# Sequence changes in a nanobody against Halocatena Csm2

The target is Csm2, a CRISPR system Cms protein from Halocatena.

Target sequence, numbered sequentially: MTTLTPEQVRKIDNTGERLGKRFAENDVSTSQLRKVFGEIKRAENEFKFEDDTEQAKQTLFLIKPHLAYAAARKEEMQDVKDEISRFMDLVVGDCSDEDMEIFFRIMEATVAYHSYYTEVGVEN

Starting nanobody, numbered sequentially: QVQLQESGGGLVQPGGSLRLSCAASGSLDDFYGLGWYRQAPGKQRELVAAIFVGILPRYADSVKGRFTISRDNAKNTVYLQMNSLKPEDTAVYYCTAEGYGSRAEYWGQGTQVTVSS

The two are predicted to dock like this:
């Protein structure tokens, strides 16, 4: 397991907050994110606990068409599709285990901040 | 309004090294992506190297193992260390920045790198 530096932790937190807040501002619901988060969490379990990085990358790759389908049907999901696909493209190819860990931490922070901003009202 | 200023280009012999710098007028933390593109005469612009969210680097296959992207947040500066340069690396190198959500792209004016004996 890779110990993250203080700078990496700060960047993960900052990035997760920016994305989570923006998704909440765009009226992305918790249920809309839960499906994506559930699949990302499955990939994390494959990576961390099953020690199967290739399966984790395949699981992440297969989320991309689900995001595109959702964005085609729900306008607010377009930003989710664009941003999450960008991050997936960085890690489904040639990347380090540290990059995979960073990706999963950013995704976790994104969901947490989305939930926070949805409840405390970036909008009313 | 973000200004990017490249420096460090020049003439170098094959096998040599150069370090390009790109000073940004604002915080590097404000960008999803920071990187370098290049354009050789008669060719389309191509990605050389990028660093996403300040911690996720990516390289074109043609430069892997020879080029390294890095940054210094205190100086708001992105670097491209170019080693083992080849004539095929001859191009104008552009510093680029990409924002979150807005898809705004910012480009420097470019710096010429020429690899020739």
């Amino acid at each position: 397991m890779t110990t993250l530096t203080p700078e990496q932790v700060r960047k993960i937190d900052n990035t997760g907050e920016r994305l989570g807040k923006r998704f909440a501002e765009n009226d992305v619901s918790t249920s809309q994110l839960r499906k994506v988060f559930g699949e990302i969490k499955r990939a994390e379990n494959e990576f961390k606990f099953e020690d199967d990085t290739e399966q984790a990358k395949q699981t992440l790759f297969l989320i991309k068409p689900h995001l595109a389908y959702a964005a085609a049907r729900k306008e607010e999901m377009q930003d989710v599709k664009d941003e999450i696909s960008r991050f997936m493209d960085l890690v489904v190819g040639d990347c380090s285990d540290e990059d995979m860990e960073i990706f999963f931490r950013i995704m976790e922070a994104t969901v947490a901040y989305h939930s926070y901003y949805t409840e405390v009202g970036v909008e009313n | 309004q973000v200004q990017l200023q490249e420096s460090g280009g020049g003439l170098v012999q094959p096998g040599g090294s150069l370090r390009l710098s790109c000073a940004a007028s604002g915080s590097l933390d404000d960008f999803y992506g920071l990187g370098w593109y290049r354009q050789a005469p008669g060719k389309q612009r191509e990605l050389v190297a990028a660093i996403f969210v300040g911690i996720l680097p990516r390289y074109a296959d043609s430069v892997k193992g020879r080029f390294t992207i890095s940054r210094d947040n205190a100086k708001n500066t992105v670097y491209l260390q170019m080693n083992s340069l080849k004539p095929e690396d001859t191009a104008v190198y552009y510093c680029t920045a990409e924002g979150y959500g807005s898809r705004a792209e910012y480009w420097g004016q470019g710096t010429q790198v020429t690899v020739s004996s």

All structures and binding outcomes below were computed, not measured, and experiments might show something different.

## 1. Y32D + L56A

Trial 1 changed Tyr32 in CDR1 and Leu56 in CDR2 of the starting nanobody, the first parent. In this model, Y32D + L56A appeared to leave the binder much worse at binding the target. In the parent, Tyr32 lay against the target's Arg86 and Phe87, while Leu56 covered Leu90, Asp99 and Ile102. The model could not place the double mutant reliably. Both mutations removed nonpolar surface, a likely reason for the loss, though their shares cannot be separated. The parent was kept.

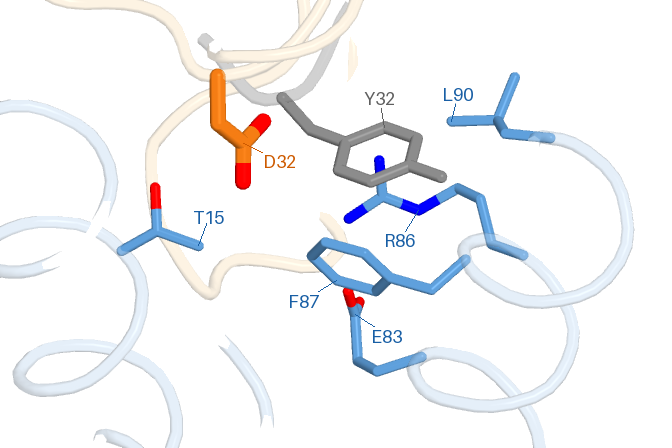
Close-up of Y32D, with the old side chain gray, the new one orange and target residues Thr15, Glu83, Arg86, Phe87 and Leu90 blue. Here and below, any dashes link polar atoms that lie close in one sampled model; the text goes by what most predictions agree on, which may be fewer bonds.

## 2. G54D

Trial 2 placed an acidic side chain at position 54 in CDR2. The predicted binding outcome for G54D, with the parent as the point of comparison, was a wash. Gly54 had only grazed the target's Lys11; Asp54 packed against that lysine and formed a salt bridge with it. The charges were well matched, yet the contacts do not show why the new bridge brought no predicted benefit. The mutation was not carried forward.

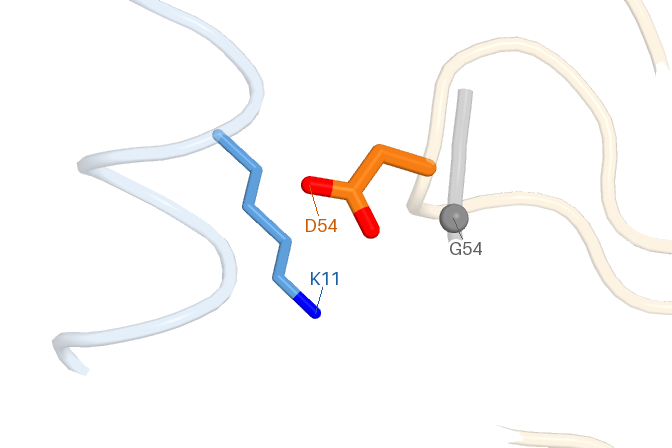
Close-up of G54D, with target residue Lys11.

## 3. V53G + G54D

Trial 3 combined G54D with the loss of the neighboring valine side chain in CDR2. It seemed that the V53G + G54D variant would bind the target far more strongly than the parent, according to the model. Val53 had packed on the target's Phe87; Gly53 instead made a backbone hydrogen bond to Thr15. Asp54 packed on Lys11 and reached it with a backbone hydrogen bond.

Elsewhere, Ile55 gained contact with Ile12, and Tyr100 gained Leu19 and Phe87, while Asp29 lost salt bridges with Arg10 and Lys11. Because G54D alone had changed little, the gain probably depended on V53G, perhaps because glycine's small size let the loop sit closer. V53G was not tested alone. The double mutant became the new parent.

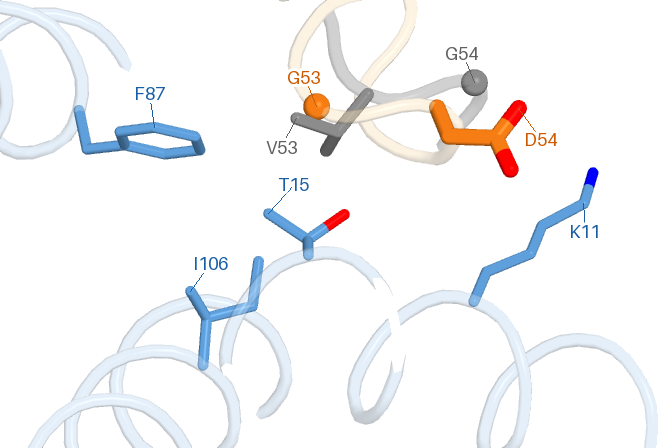
Close-up of V53G + G54D, with target residues Lys11, Thr15, Phe87 and Ile106.

## 4. Y32R + E98I

Trial 4 changed Tyr32 in CDR1 and Glu98 in CDR3. If Y32R + E98I were engineered into this binder, the model expected the target to find it a much looser partner. In the parent, the Tyr32 side chain hydrogen-bonded to the backbone of the target's Arg86 and packed on Arg86 and Phe87, while Glu98 formed a salt bridge with Arg86. No dependable pose was found for the variant. The pair added a positive charge near Arg86 and removed a negative one, which probably hurt, but the two effects were not isolated. The parent stayed.

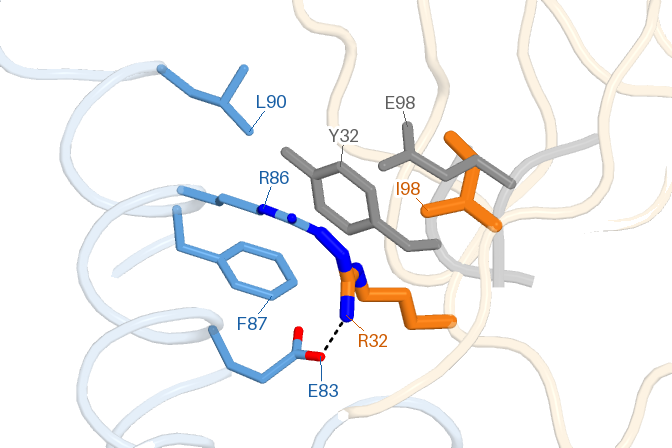
Close-up of Y32R + E98I, with target residues Glu83, Arg86, Phe87 and Leu90.

## 5. D29S + L56R

Trial 5 changed Asp29 in CDR1 and Leu56 in CDR2. If the parent was edited by D29S + L56R, it was predicted to bind the target much less strongly. Asp29 had made a backbone hydrogen bond to the target's Arg18, and Leu56 had packed among Phe87, Leu90, Asp99 and Ile102. The variant's placement was too uncertain to show what replaced these contacts. A charged arginine probably suited the largely nonpolar surroundings of Leu56 poorly, although D29S may also have contributed. The parent was retained.

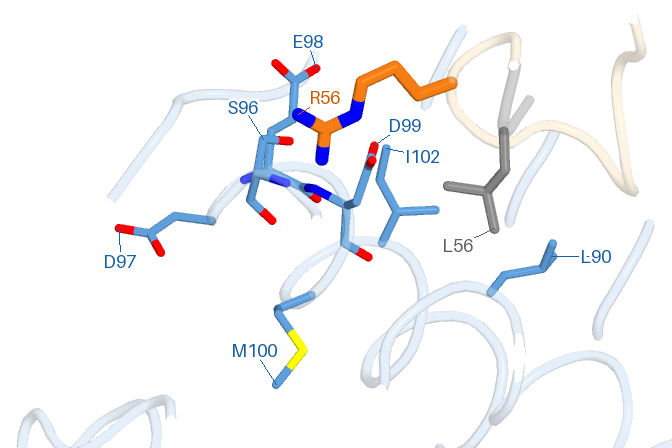
Close-up of L56R laid onto the earlier design's pose, with target residues Leu90, Ser96, Asp97, Glu98, Asp99, Met100 and Ile102.

## 6. D54F + G99W

Trial 6 introduced two large aromatic side chains, one in CDR2 and one in CDR3. In this model, D54F + G99W appeared to leave the binder much worse at binding the target. Asp54 had packed on the target's Lys11 and hydrogen-bonded to it through its backbone; Gly99 had made a backbone hydrogen bond to Arg86. Neither contact could be confirmed in the variant. The added bulk may have disturbed these close backbone approaches, but the pair does not reveal which mutation mattered more. The parent did not change.

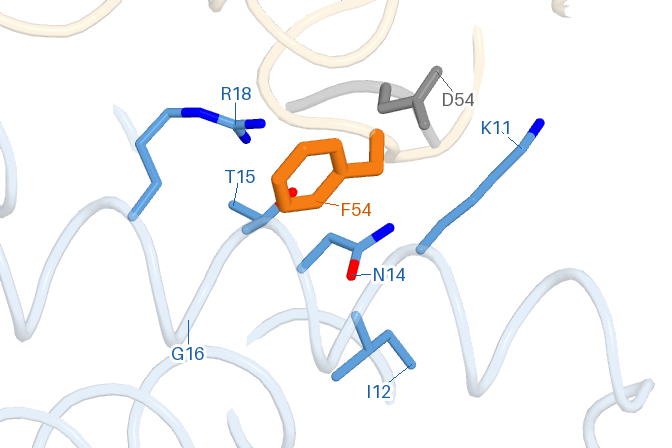
Close-up of D54F laid onto the earlier design's pose, with target residues Lys11, Ile12, Asn14, Thr15, Gly16 and Arg18.

## 7. Y100W

Trial 7 exchanged one aromatic residue for another in CDR3. The predicted binding outcome for Y100W, with the parent as the point of comparison, was a large loss. Tyr100 had packed on the target's Arg18, Leu19, Arg22, Glu83 and Phe87. Trp100 kept Arg18, Leu19 and Phe87 but lost the other two, and Tyr32 lost its hydrogen bond to the backbone of Arg86. Asp54 gained a salt bridge with Lys11. Tryptophan's larger size may have displaced neighboring contacts, though those listed do not fully explain so large a drop. The parent was kept.

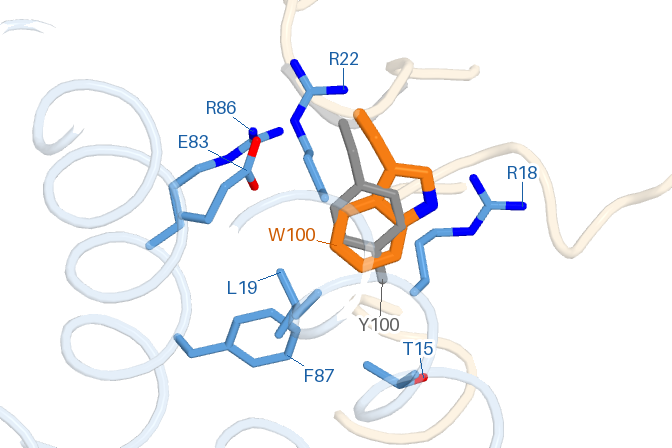
Close-up of Y100W, with target residues Thr15, Arg18, Leu19, Arg22, Glu83, Arg86 and Phe87.

## 8. Y32P + F52Y

Trial 8 changed Tyr32 in CDR1 and Phe52 in CDR2. It seemed that the Y32P + F52Y variant would bind the target far less strongly than the parent, by the model's estimate. Tyr32 had supplied a hydrogen bond to the backbone of the target's Arg86 and packing on Arg86 and Phe87; Phe52 had packed on Leu90. The model gave no trustworthy arrangement for the replacements. Proline lacks both the aromatic ring and the hydroxyl of tyrosine, a plausible source of loss, but F52Y was not separated from it. The parent remained in place.

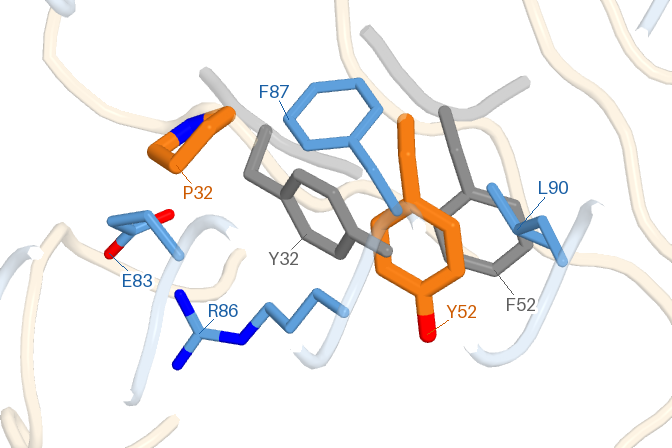
Close-up of Y32P + F52Y, with target residues Glu83, Arg86, Phe87 and Leu90.

## 9. D54N + Y100I

Trial 9 neutralized Asp54 in CDR2 and replaced Tyr100 in CDR3 with an aliphatic residue. If D54N + Y100I were engineered into this binder, the target was expected to find it a much looser partner. Asp54 had engaged the target's Lys11, and Tyr100 had packed on Arg18, Leu19, Arg22, Glu83 and Phe87. The new interface could not be modeled with confidence. Isoleucine has neither tyrosine's ring nor its polar group, which may have weakened this mixed contact, but D54N could share the blame. The parent was unchanged.

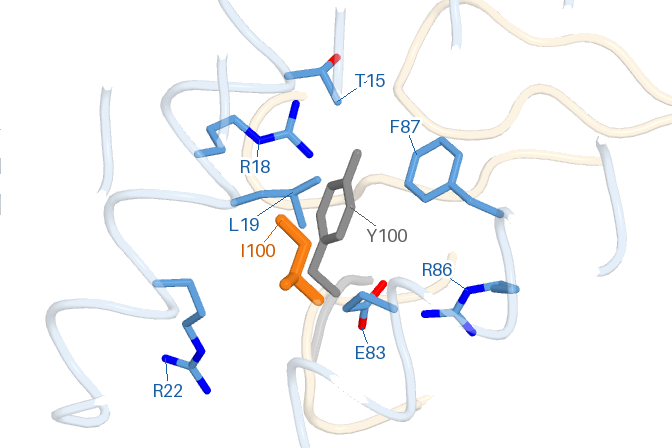
Close-up of Y100I, with target residues Thr15, Arg18, Leu19, Arg22, Glu83, Arg86 and Phe87.

## 10. D54N + L56Y

Trial 10 altered two nearby CDR2 positions. If the parent was edited by D54N + L56Y, it was predicted to bind the target much less strongly. Asp54 had packed on and hydrogen-bonded to the target's Lys11, while Leu56 had filled a site bordered by Phe87, Leu90, Asp99 and Ile102. Their replacements had no reliable pose. Tyrosine is bulkier and more polar than leucine, so it may have fitted that site poorly; the contribution of D54N remains unknown. The mutations were not carried forward.

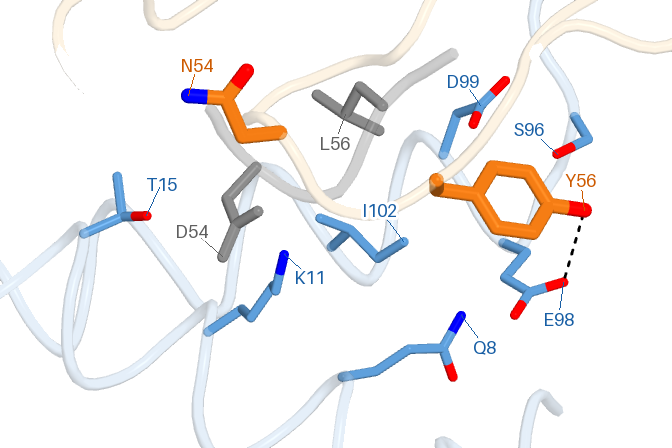
Close-up of L56Y + D54N, with target residues Gln8, Lys11, Thr15, Ser96, Glu98, Asp99 and Ile102.

## 11. I55V

Trial 11 trimmed a branched nonpolar side chain in CDR2. In this model, I55V appeared to leave the binder better at binding the target. Val55 kept all of Ile55's packing partners on the target: Gln8, Lys11, Ile12 and Ile102. The one listed gain was a salt bridge between the binder's Asp54 and Lys11. The slightly smaller valine may have allowed Asp54 to settle more favorably. This variant became the parent, now carrying V53G, G54D and I55V.

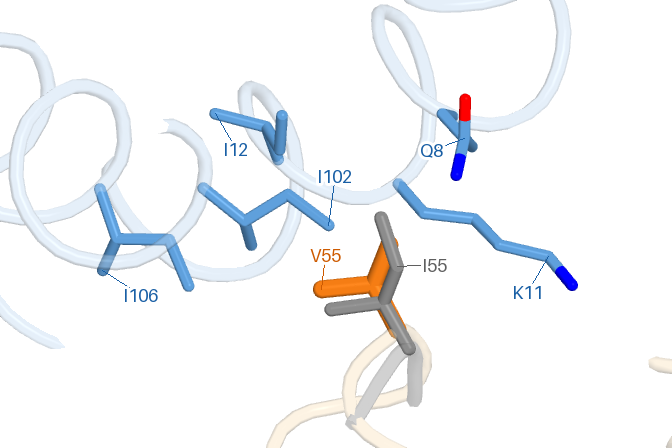
Close-up of I55V, with target residues Gln8, Lys11, Ile12, Ile102 and Ile106.

## 12. G53L + R58L

Trial 12 put leucine at two CDR2 positions. The predicted binding outcome for G53L + R58L, with the parent as the point of comparison, was a large loss. Gly53 had made a backbone hydrogen bond to the target's Thr15. The Arg58 side chain had hydrogen-bonded to the backbone of Leu90 and formed a salt bridge with Asp99. The variant could not be positioned securely. Leucine cannot replace arginine's charge, a likely cost, while added bulk at position 53 may also have mattered. The parent was kept.

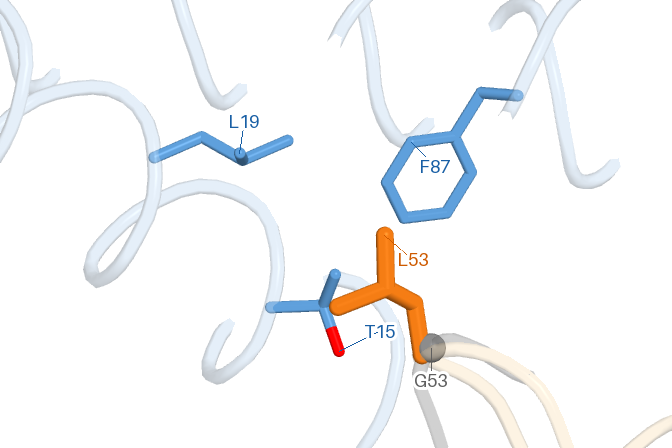
Close-up of G53L laid onto the earlier design's pose, with target residues Thr15, Leu19 and Phe87.

## 13. L56T + Y100R

Trial 13 changed Leu56 in CDR2 and Tyr100 in CDR3. It seemed that the L56T + Y100R variant would bind the target far less strongly than the parent, according to the model. Leu56 had packed on the target's Phe87, Leu90, Asp99 and Ile102; Tyr100 had covered Arg18, Leu19, Arg22, Glu83 and Phe87. No firm contacts could be assigned to the new residues. Arg100 would bring positive charge near Arg18 and Arg22, a probable penalty, but L56T was not tested separately. The parent stayed.

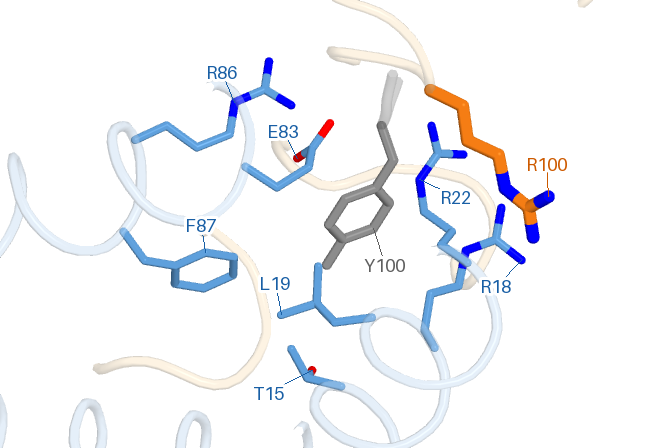
Close-up of Y100R laid onto the earlier design's pose, with target residues Thr15, Arg18, Leu19, Arg22, Glu83, Arg86 and Phe87.

## 14. R103G

Trial 14 removed a long, charged side chain from CDR3. If R103G were engineered into this binder, the target was expected to find it an essentially unchanged partner. Arg103 had only brushed the target's Asp82 in the parent, and Gly103 made similarly marginal contact with Arg86. With so little interaction at stake, the small effect was unsurprising. The mutation was not adopted.

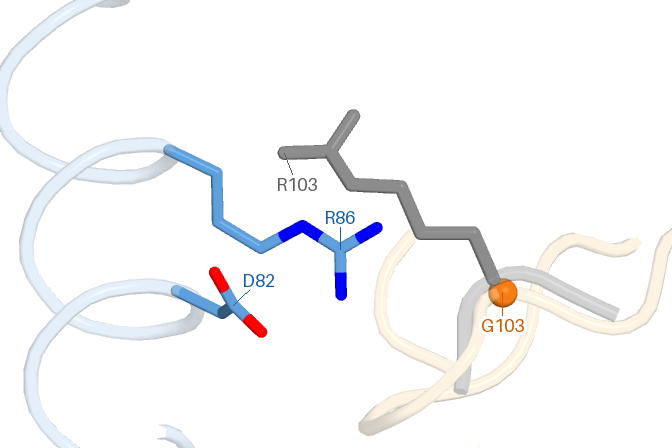
Close-up of R103G, with target residues Asp82 and Arg86.

## 15. Y32I + D54Y

Trial 15 changed Tyr32 in CDR1 and Asp54 in CDR2. If the parent was edited by Y32I + D54Y, it was predicted to bind the target much less strongly. Tyr32 had hydrogen-bonded to the backbone of the target's Arg86 and packed on Arg86 and Phe87; Asp54 had packed on Lys11 and formed a salt bridge with it. The model did not settle on a credible pose for the pair. Losing the negative charge opposite Lys11 probably contributed, as may have losing Tyr32's ring. The parent was retained.

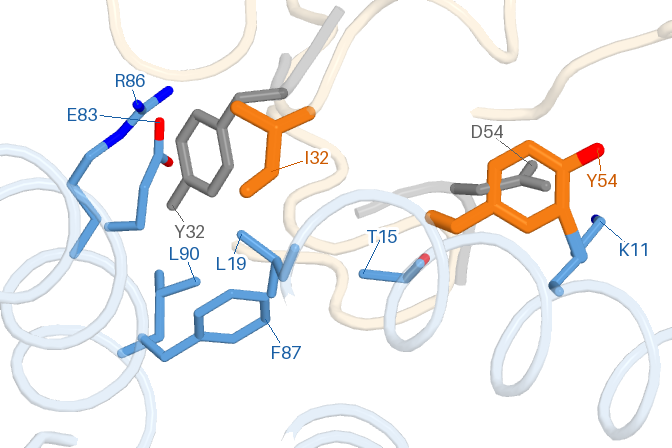
Close-up of Y32I + D54Y, with target residues Lys11, Thr15, Leu19, Glu83, Arg86, Phe87 and Leu90.

## 16. D54F + R58H

Trial 16 altered two charged CDR2 residues. In this model, D54F + R58H appeared to leave the binder much worse at binding the target. Asp54 had paired with the target's Lys11, while Arg58 had formed a salt bridge with Asp99 and a side-chain hydrogen bond to the backbone of Leu90. The variant's contacts could not be determined. Phenylalanine has no charge and histidine is often neutral, so weakened charge pairing is a reasonable explanation, without dividing the loss between them. The parent did not change.

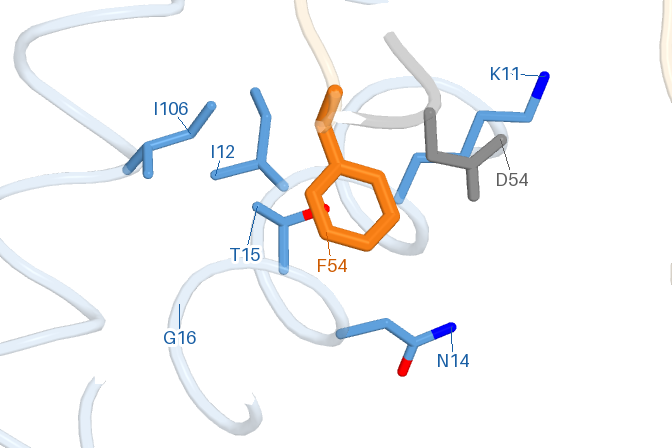
Close-up of D54F laid onto the earlier design's pose, with target residues Lys11, Ile12, Asn14, Thr15, Gly16 and Ile106.

## 17. P57I + G99R

Trial 17 changed Pro57 in CDR2 and Gly99 in CDR3. The predicted binding outcome for P57I + G99R, with the parent as the point of comparison, was a gain. Neither Pro57 nor Ile57 had a steady contact with the target. Gly99 had only skimmed Arg86, whereas Arg99 made a backbone hydrogen bond to it. That bond may have helped, but the contacts do not reveal whether P57I contributed indirectly. Both mutations were carried into the new parent.

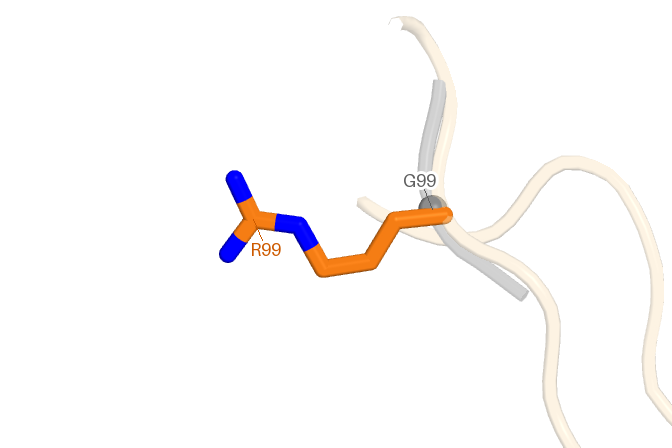
Close-up of G99R, with no target residue close enough to be drawn.

## 18. V55W + S102Y

Trial 18 enlarged one side chain in CDR2 and another in CDR3. It seemed that the V55W + S102Y variant would bind the target far less strongly than the parent, by the model's estimate. Val55 had packed on the target's Gln8, Lys11, Ile12 and Ile102, and Ser102 had made a backbone hydrogen bond to Arg86. The double mutant had no well-defined placement. Tryptophan was probably too large for the space occupied by valine, though S102Y may also have done harm. The parent was kept.

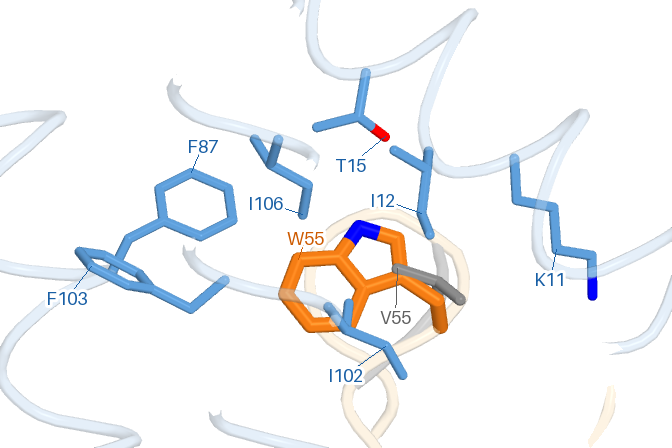
Close-up of V55W laid onto the earlier design's pose, with target residues Lys11, Ile12, Thr15, Phe87, Ile102, Phe103 and Ile106.

## Final design

The best design overall was the parent left after trial 18. It carried V53G, G54D, I55V, P57I and G99R, and was predicted to bind far more strongly than the starting nanobody.

Final sequence: QVQLQESGGGLVQPGGSLRLSCAASGSLDDFYGLGWYRQAPGKQRELVAAIFGDVLIRYADSVKGRFTISRDNAKNTVYLQMNSLKPEDTAVYYCTAERYGSRAEYWGQGTQVTVSS

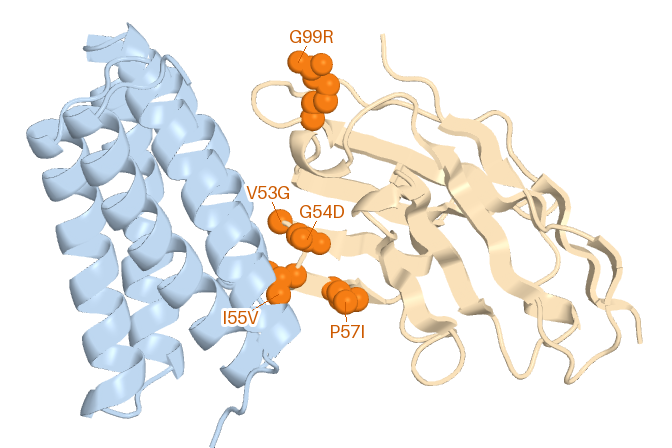
The whole final complex, with the target pale blue, the binder pale orange and the side chains that differ from the start shown as orange spheres.

## What this target wants from a binder

The predictions favor a CDR2 loop that combines compact, nonpolar and charged residues. Glycine at position 53 fits beside the target's Thr15, and Asp54 complements Lys11. Asp54 gave no predicted benefit alone, however, so its value seems to depend on its surroundings. Position 55 favors a small branched side chain: valine was predicted to outperform isoleucine, while tryptophan appeared only in a losing pair. Leu56 suits the site around Phe87, Leu90 and Ile102; alanine, arginine, tyrosine and threonine all coincided with large losses, though always beside another mutation. Arg58 should probably keep its positive charge opposite Asp99.

In CDR1, Tyr32 offers both an aromatic surface and a hydrogen-bonding side chain near Arg86 and Phe87. None of its four replacements retained that combination, but every one was tested in a pair. In CDR3, Tyr100 has the clearest support, since even tryptophan alone was predicted to be much worse. Glu98 offers a suitable negative charge for Arg86. Arg99 is compatible with a backbone hydrogen bond there, although its benefit was not separated from that of Ile57. Position 103 appears tolerant.

The predictions therefore advise against bulk at positions 53 and 55, loss of charge at 54 and 58, and replacement of Tyr32, Leu56 or Tyr100. Single-mutation tests would be needed to firm up the lessons drawn from pairs.